The target was a cupin domain-containing protein from a Vulcanimicrobiota bacterium. Its site consisted mostly of loops, which presented a mix of hydrophobic side chains, charged groups and exposed backbone.

Target sequence: MQRRVIHARGEGWEGVEPEGYRPGAAVGIARHTIVGGWKPEPGSPGPQLELRFFELDPGAASRLERHEHEHYVIVGRGVGHAVVGERVEEVAAGDVIYVAPLELHQFINRGEERFGFYCIVTAARDGAQIPEKEEIERLLASPVAPFIRPDAVPPPLRRGT

Starting minibinder, 63 residues: MKTIIQLYNEAKKKLEKSGTGTTIYAINPSSKDMSVEVYDSKGDLIETFDAKTVRERLEEILQ

Modelled complex:
Amino acid sequence: MQRRVIHARGEGWEGVEPEGYRPGAAVGIARHTIVGGWKPEPGSPGPQLELRFFELDPGAASRLERHEHEHYVIVGRGVGHAVVGERVEEVAAGDVIYVAPLELHQFINRGEERFGFYCIVTAARDGAQIPEKEEIERLLASPVAPFIRPDAVPPPLRRGT
Amino acid sequence: MKTIIQLYNEAKKKLEKSGTGTTIYAINPSSKDMSVEVYDSKGDLIETFDAKTVRERLEEILQ
Repeated sequence: MQRRVIHARGEGWEGVEPEGYRPGAAVGIARHTIVGGWKPEPGSPGPQLELRFFELDPGAASRLERHEHEHYVIVGRGVGHAVVGERVEEVAAGDVIYVAPLELHQFINRGEERFGFYCIVTAARDGAQIPEKEEIERLLASPVAPFIRPDAVPPPLRRGT
Repeated sequence: MKTIIQLYNEAKKKLEKSGTGTTIYAINPSSKDMSVEVYDSKGDLIETFDAKTVRERLEEILQ
């Protein structure tokens, strides 16, 4: 990694290829790893954080999940819904969402345009957990019920085609 | 006794730590008919644990 400026280009970033969230599924969510995931150079620790941009096609949703690491999220384009714990809000470009450790969260695009957001996480981090049935039942008894998609499976991006 | 979700979350973490590039994804995790897809390091689907076998297969990963 040699650059300190990663230029926006069209709907993406110069030198940044979009990736799928999970292999083999239909297209609907793309991840752009703008900063991070690089091997450290000798004498350099590399970035302590990763900066990603996620883009959800109309009708797509991220997986309903939780984990120990936090998210700092900034909406970059479009309009969507952010579920964090038992709260749901419509969010648009410029809005900021904080996801605390172990808070269940899901991002949903119920609109007709793409919904995209930047996401900052620690580079060293735990993997995601899916919720227990009792946790889903609690959410289904709360104001988030009409929005959550407990069975959403985000499609991975297939590279090269 | 661990729930299917606990087994899935633990198995996924174990696979991530293994370094092989193998991963799993739960399908319909809120359903009694939850299944699990297994992907190799290239992102190709190589196996599905159907609802009848998913507990045993996840337990095997954790052994």

Every structure and binding outcome here came from a computed prediction of the interface, not from measurement.

At the start, Ile5 and Tyr8 in the binder's first helix and Pro29 in a loop gathered around target Ile130, whose backbone formed a hydrogen bond with binder Asn9. Binder Thr3, Ala26 and Ser30 made hydrogen bonds to target Glu132, Arg63 and Asp151, respectively. Binder Ile27 rested against target Val153, and binder Glu37 formed a salt bridge with target Arg22. Each variant was made from, and compared with, the best binder so far, called the working design.

## Variant 1

Asn9→Gln + Tyr25→Val + Asn28→Thr gave a large predicted loss. No reliable pose emerged to separate the substitutions. The longer glutamine may have misplaced the amide that had bonded to the backbone of target Ile130.

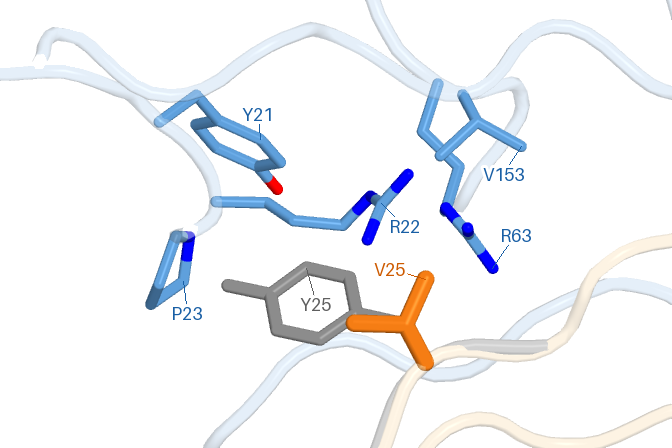
Tyr25→Val overlaid on the earlier pose near target Arg63 and Val153, with the old side chain gray, the new one orange and target residues blue. Dashes in these pictures mark polar contacts in a single prediction; the discussion ignores those that don't recur across predictions.

## Variant 2

Ser30→Asn left predicted binding about the same and was not kept. In this binder loop, serine had hydrogen-bonded to target Asp151, whereas asparagine reached the backbone of target Pro150, apparently an even trade.

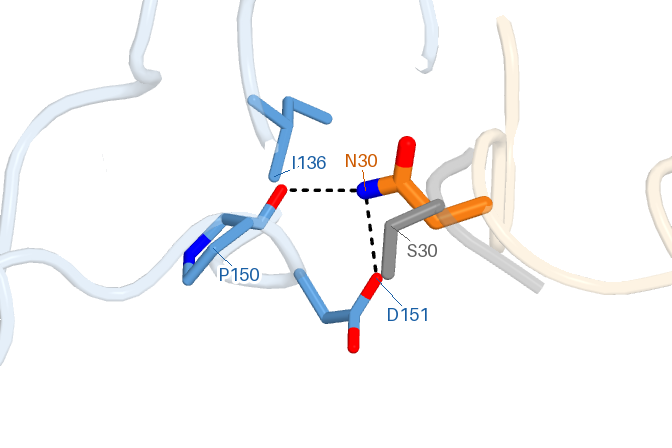
Ser30→Asn beside target Ile136, Pro150 and Asp151.

## Variant 3

Ile5→Thr + Asn9→Ser + Gly43→Asp was predicted to impair binding severely. The complex could not be modelled with confidence. Both helix substitutions shortened side chains that had engaged target Ile130, a plausible cost, although the new charge near target Pro23 could also have contributed.

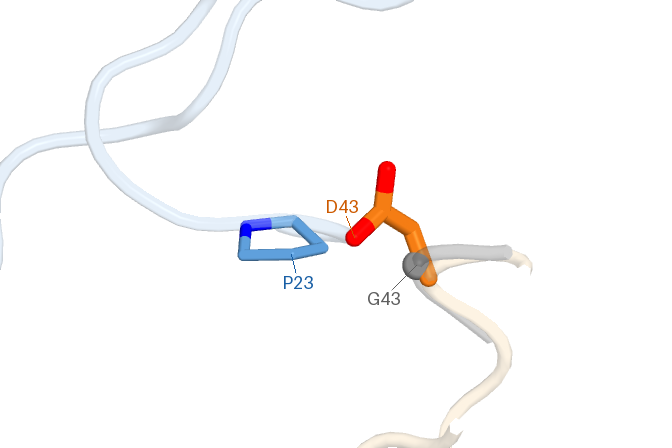
Gly43→Asp overlaid on the earlier pose beside target Pro23.

## Variant 4

Tyr25→Ile produced a better predicted binder, which became the working design. On the binder's first strand, tyrosine had only grazed target Arg63. Isoleucine also brushed target Val153, Pro154 and Pro156, so a compact aliphatic side chain may have suited this nonpolar patch, though all these contacts were light.

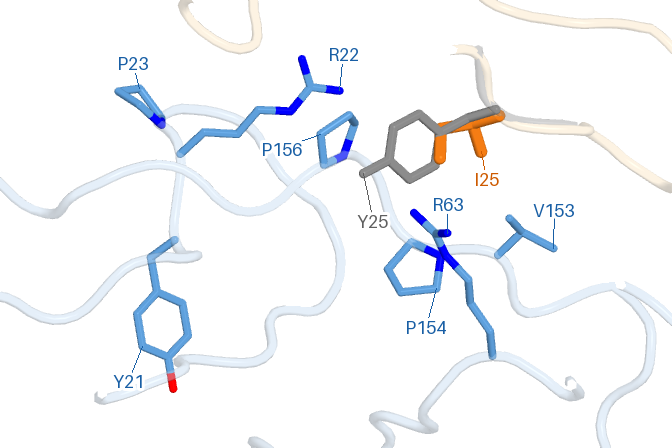
Tyr25→Ile among target Arg63, Val153, Pro154 and Pro156.

## Variant 5

With Ala26→Val + Ser30→Tyr, predicted affinity rose, and both were carried forward. Tyr30 gave up serine's bonds to target Asp151, but lay against target Pro131, Lys133, Ile136 and Pro150 and hydrogen-bonded to the Pro131 backbone. Its ring seemed to fill space that serine could not.

Binder Val26 made a backbone hydrogen bond to target Arg63, which Ala26 had lacked in the preceding model, and binder Glu16 gained a bond to the backbone of target Gly127. This comparison alone could not divide the credit.

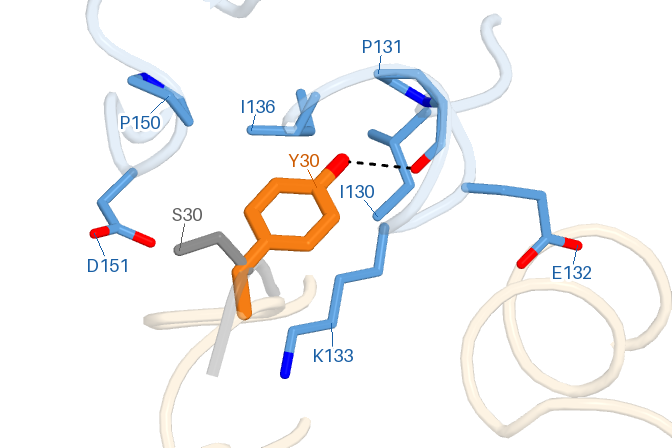
Ser30→Tyr among target Pro131, Lys133, Ile136 and Pro150.

## Variant 6

Tyr30→Met was predicted to diminish binding sharply. Methionine still touched target Lys133 and Ile136 and picked up Asp151, but lost the contacts with Pro131 and Pro150, including the hydrogen bond. A flexible hydrophobic chain was apparently no replacement for a rigid ring with a polar tip.

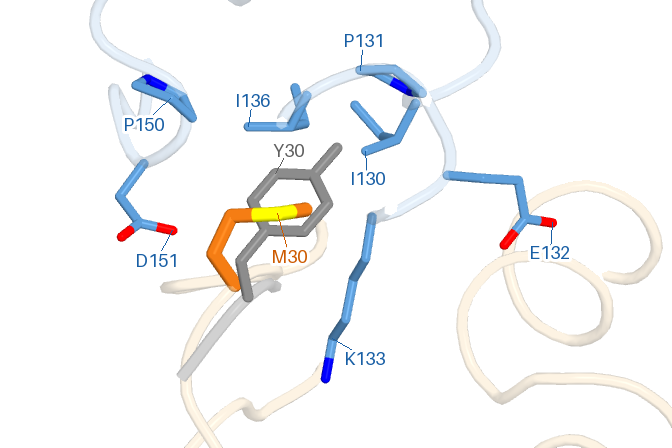
Tyr30→Met among target Pro131, Lys133, Ile136 and Asp151.

## Variant 7

Lys12→Leu + Val26→Tyr + Tyr39→Ile made a much poorer predicted binder. Tyr26 leaned on target Ile130 but lost the backbone bond to target Arg63, and neighbouring binder Ile27 came away from target Val153. The bulky ring may have shifted the strand. However, Ile39 also lost a light contact with target Arg22, while position 12 remained marginal.

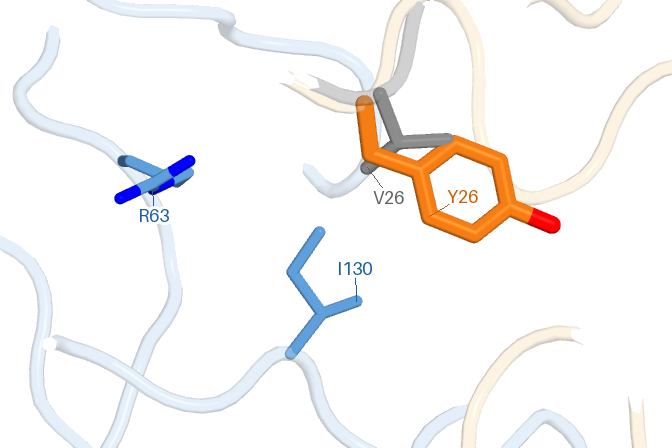
Val26→Tyr beside target Arg63 and Ile130.

## Variant 8

Gln6→His + Lys13→His + Lys42→Tyr made little difference to predicted affinity, and the working design stood. His6 formed a backbone hydrogen bond with target Glu132, which glutamine had only skimmed. Binder positions 13 and 42 had no lasting target contact before or after, which probably explained their tolerance.

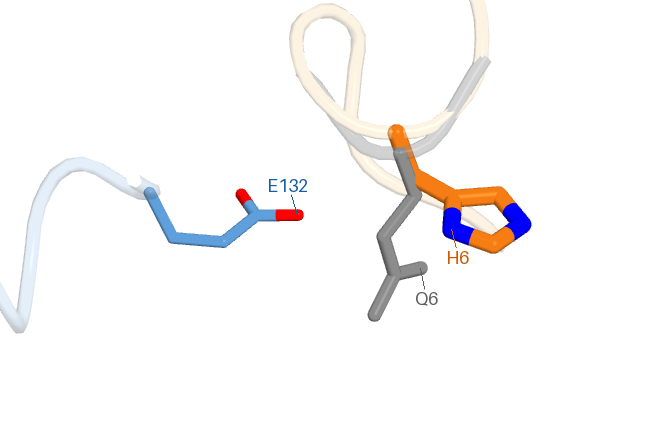
Gln6→His beside target Glu132.

## Variant 9

After Ile5→Lys + Val26→Met, predicted affinity fell steeply. Lys5 still lay against target Ile130 and Glu132, and Met26 kept the backbone bond to target Arg63 while adding contact with Ile130, so the contacts did not explain the result. A charge beside a hydrophobic surface, or crowding by methionine, were possible causes.

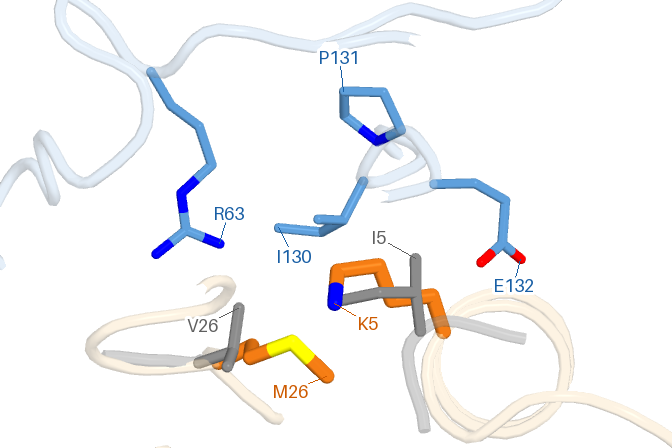
Ile5→Lys + Val26→Met near target Arg63, Ile130 and Glu132.

## Variant 10

Glu47→Lys was essentially neutral for predicted binding and was not adopted. Neither side chain at this position on the binder's third strand held a contact with the target, so the charge reversal presumably had little to act on.

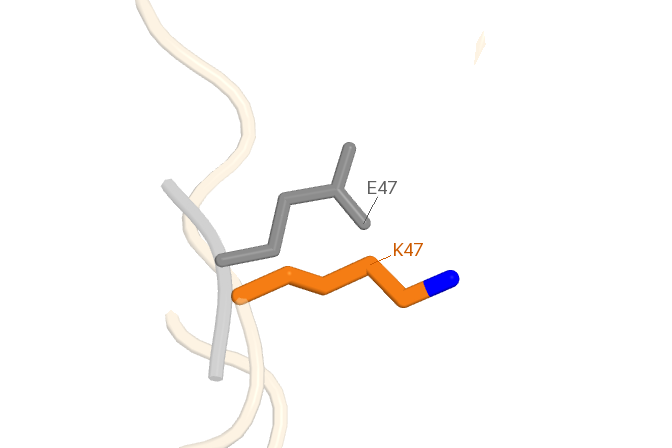
Glu47→Lys, with no target residue close enough to draw.

## Variant 11

Pro29→Leu + Tyr30→His + Asp44→Asn brought a large predicted loss. The new contacts were uncertain because the pose was unreliable. Pro29 had rested on target Ile130 and Tyr30 against target Pro131 and Ile136, making those two substitutions likelier causes than the one at Asp44, which had no steady partner.

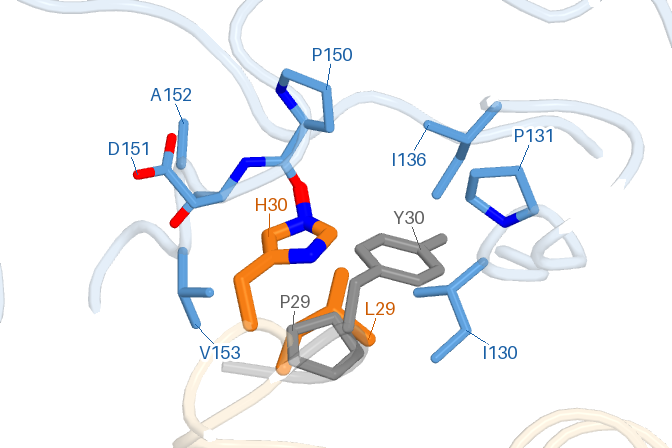
Pro29→Leu + Tyr30→His near target Ile130, Pro131, Ile136 and Pro150.

## Variant 12

Ile5→Met + Pro29→Ala + Asp44→Lys was predicted to impair binding greatly. Met5 preserved the contacts with target Ile130 and Glu132, and position 44 stayed unengaged. Ala29 no longer reached target Ile130, and binder Glu16 lost its bond to target Gly127. Removing the proline ring was a plausible cause, though it was not tested alone here.

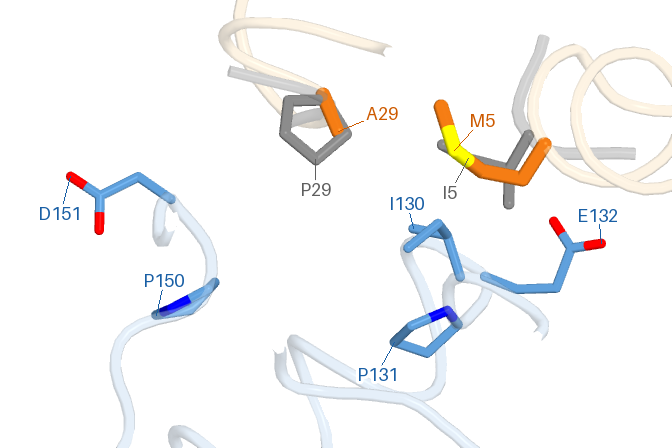
Ile5→Met + Pro29→Ala near target Ile130, Glu132 and Asp151.

## Variant 13

Pro29→Leu + Glu37→Asp + Lys42→Tyr yielded a far poorer predicted binder. It could not be placed reliably on the target. Leucine may have disturbed the loop against target Ile130, and the shorter aspartate may have strained the second strand's salt bridge to target Arg22. Tyr42 had been tolerated in variant 8.

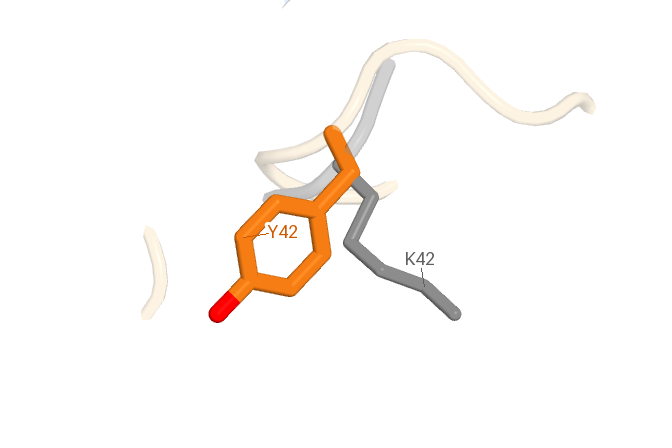
Lys42→Tyr overlaid on the earlier pose, with no target residue near enough to draw.

## Variant 14

With Gln6→Arg + Lys12→Gly + Glu16→Asp, predicted affinity fell a long way. No dependable complex was obtained. Gln6 and Lys12 had only brushed target Glu132 and Ala128, but glycine could have destabilized the binder's first helix, and aspartate might not have reached the backbone of target Gly127 as Glu16 had.

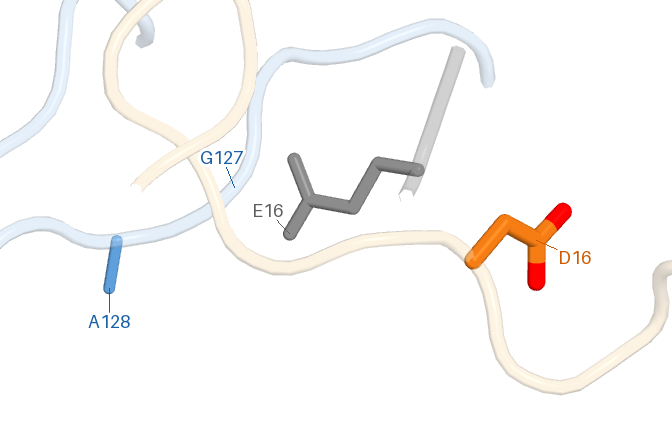
Glu16→Asp overlaid on the earlier pose near target Gly127 and Ala128.

## Variant 15

Tyr8→Pro + Ile25→Ala + Ile27→Leu was predicted to diminish binding severely. The original side chains had met target Ile130, Pro154 and Val153, respectively, and the variant had no trustworthy pose. Proline probably disrupted the helix, while the strand substitutions may have loosened the hydrophobic fit.

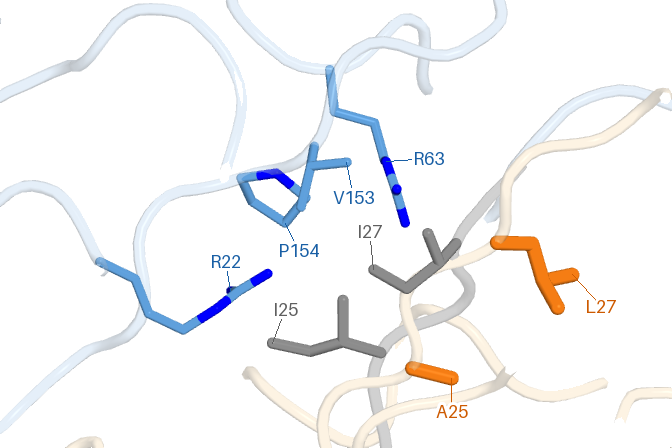
Ile25→Ala + Ile27→Leu overlaid on the earlier pose near target Val153 and Pro154.

## Variant 16

Pro29→Ile on its own caused a large predicted loss. Isoleucine kept the contact with target Ile130 and added a backbone hydrogen bond to target Asp151, although binder Glu16 lost its bond to target Gly127. The local contacts did not account for the loss, suggesting that proline mattered for the shape it imposed on the loop.

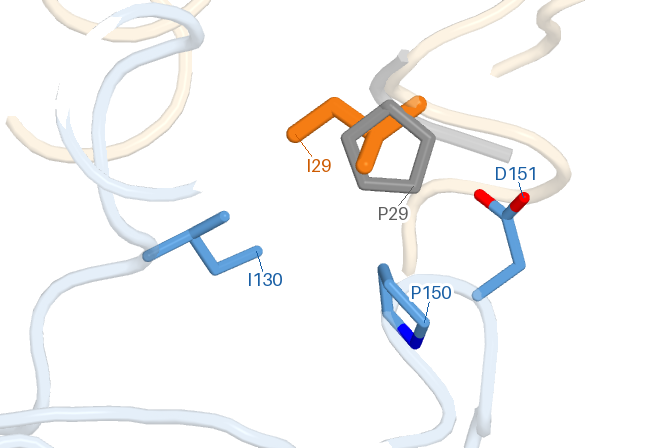
Pro29→Ile beside target Ile130, Pro150 and Asp151.

## Variant 17

Val26→Ala + Tyr39→Trp + Lys42→Asp was predicted to boost binding, and all three entered the working design. On the second strand, Tyr39 had merely grazed target Arg22, whereas Trp39 settled against target Pro23. Ala26 retained the backbone bond to target Arg63, and position 42 remained out of contact. Broad aromatic rings pair well with proline, making tryptophan a plausible contributor, but no variant isolated it.

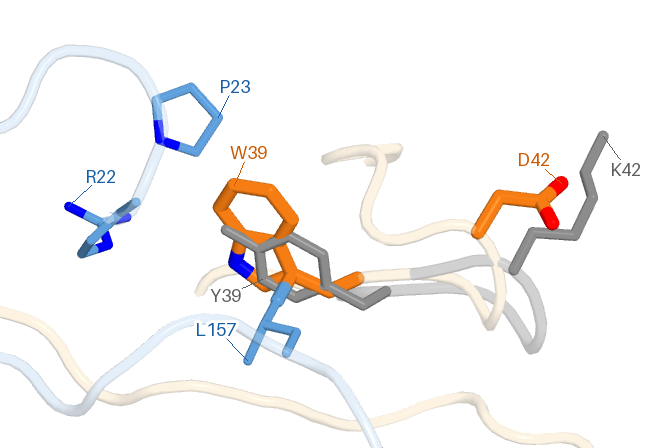
Tyr39→Trp + Lys42→Asp with target Arg22, Pro23 and Leu157.

## Variant 18

Tyr30→Ser, a return to the starting residue, made predicted affinity fall sharply. Serine regained the bonds to target Asp151 and touched target Ile136, but lost tyrosine's packing against target Pro131, Lys133 and Pro150 and its bond to the Pro131 backbone. This single substitution supported the inference that tyrosine had driven the predicted gain in variant 5.

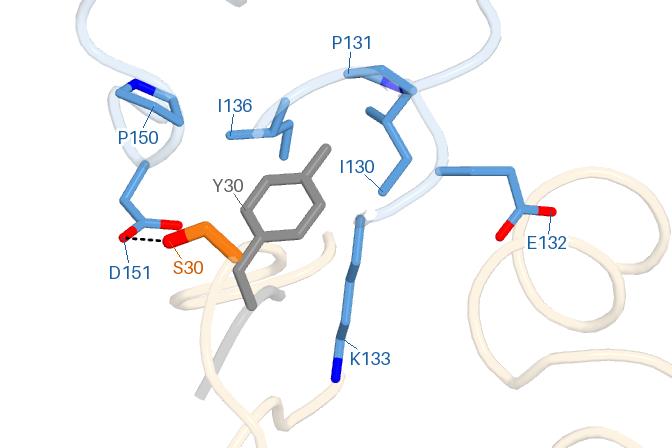
Tyr30→Ser among target Pro131, Ile136, Pro150 and Asp151.

## Variant 19

Asn9→Asp + Pro29→Gly resulted in a much poorer predicted binder. No convincing pose was found. Aspartate lacks the amide hydrogens that asparagine could donate to the backbone of target Ile130, and glycine would loosen the loop that proline had constrained. Either could have been responsible.

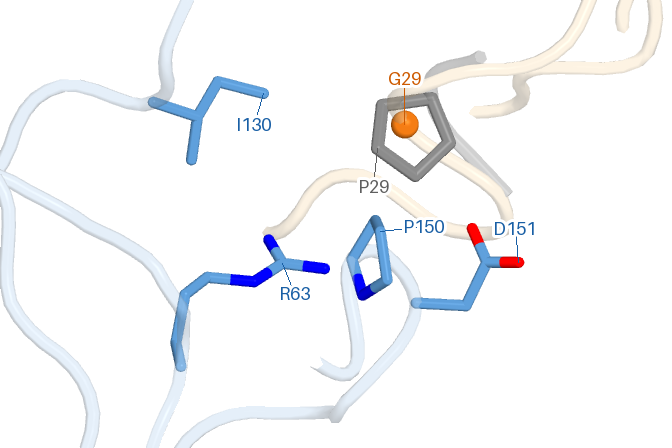
Pro29→Gly overlaid on the earlier pose near target Ile130, Pro150 and Asp151.

## The best design and what the target favored

Variant 17 was the best overall and a far better predicted binder than the start, with a confidently modelled interface. It carried Tyr25→Ile + Ser30→Tyr + Tyr39→Trp + Lys42→Asp, position 26 having returned to alanine.

Final sequence: MKTIIQLYNEAKKKLEKSGTGTTIIAINPYSKDMSVEVWDSDGDLIETFDAKTVRERLEEILQ

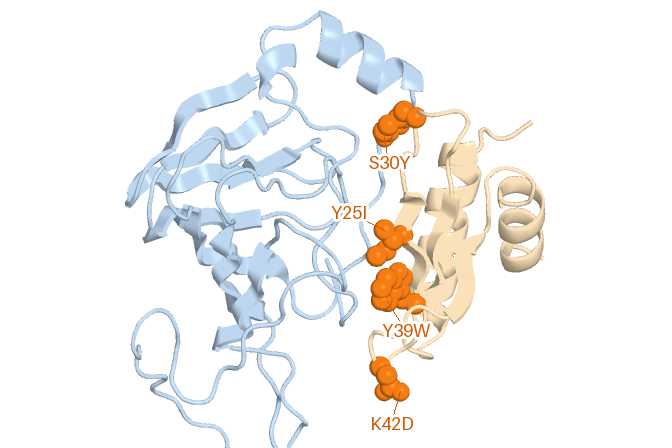
The whole final complex, with the target pale blue, the binder pale orange and side chains that differ from the start as orange spheres.

The predictions most clearly favored proline at binder position 29 and tyrosine at 30. Proline sat against target Ile130 and probably shaped the loop, while tyrosine combined ring packing among target Pro131, Lys133, Ile136 and Pro150 with a hydrogen bond to the target backbone. A single substitution also supported isoleucine over tyrosine at binder position 25, near target Pro154.

Other preferences rested on contacts and combined substitutions, so were less certain. In the binder's first helix, the models favored hydrophobic Ile5 and Tyr8 against target Ile130 and the amide of Asn9 at its backbone, with nearby binder Thr3 bonding to target Glu132. On the strands, they favored a small residue at 26 whose backbone could meet target Arg63, isoleucine at 27 against target Val153, glutamate at 37 for target Arg22, and a large aromatic at 39 over target Pro23.

Binder positions 13, 42 and 47 appeared tolerant. The predictions argued against replacing Pro29 or Tyr30 and, more tentatively, against bulk at 26, polar residues at 5, replacing Asn9, shortening Glu16 or Glu37, and putting proline or glycine into the first helix.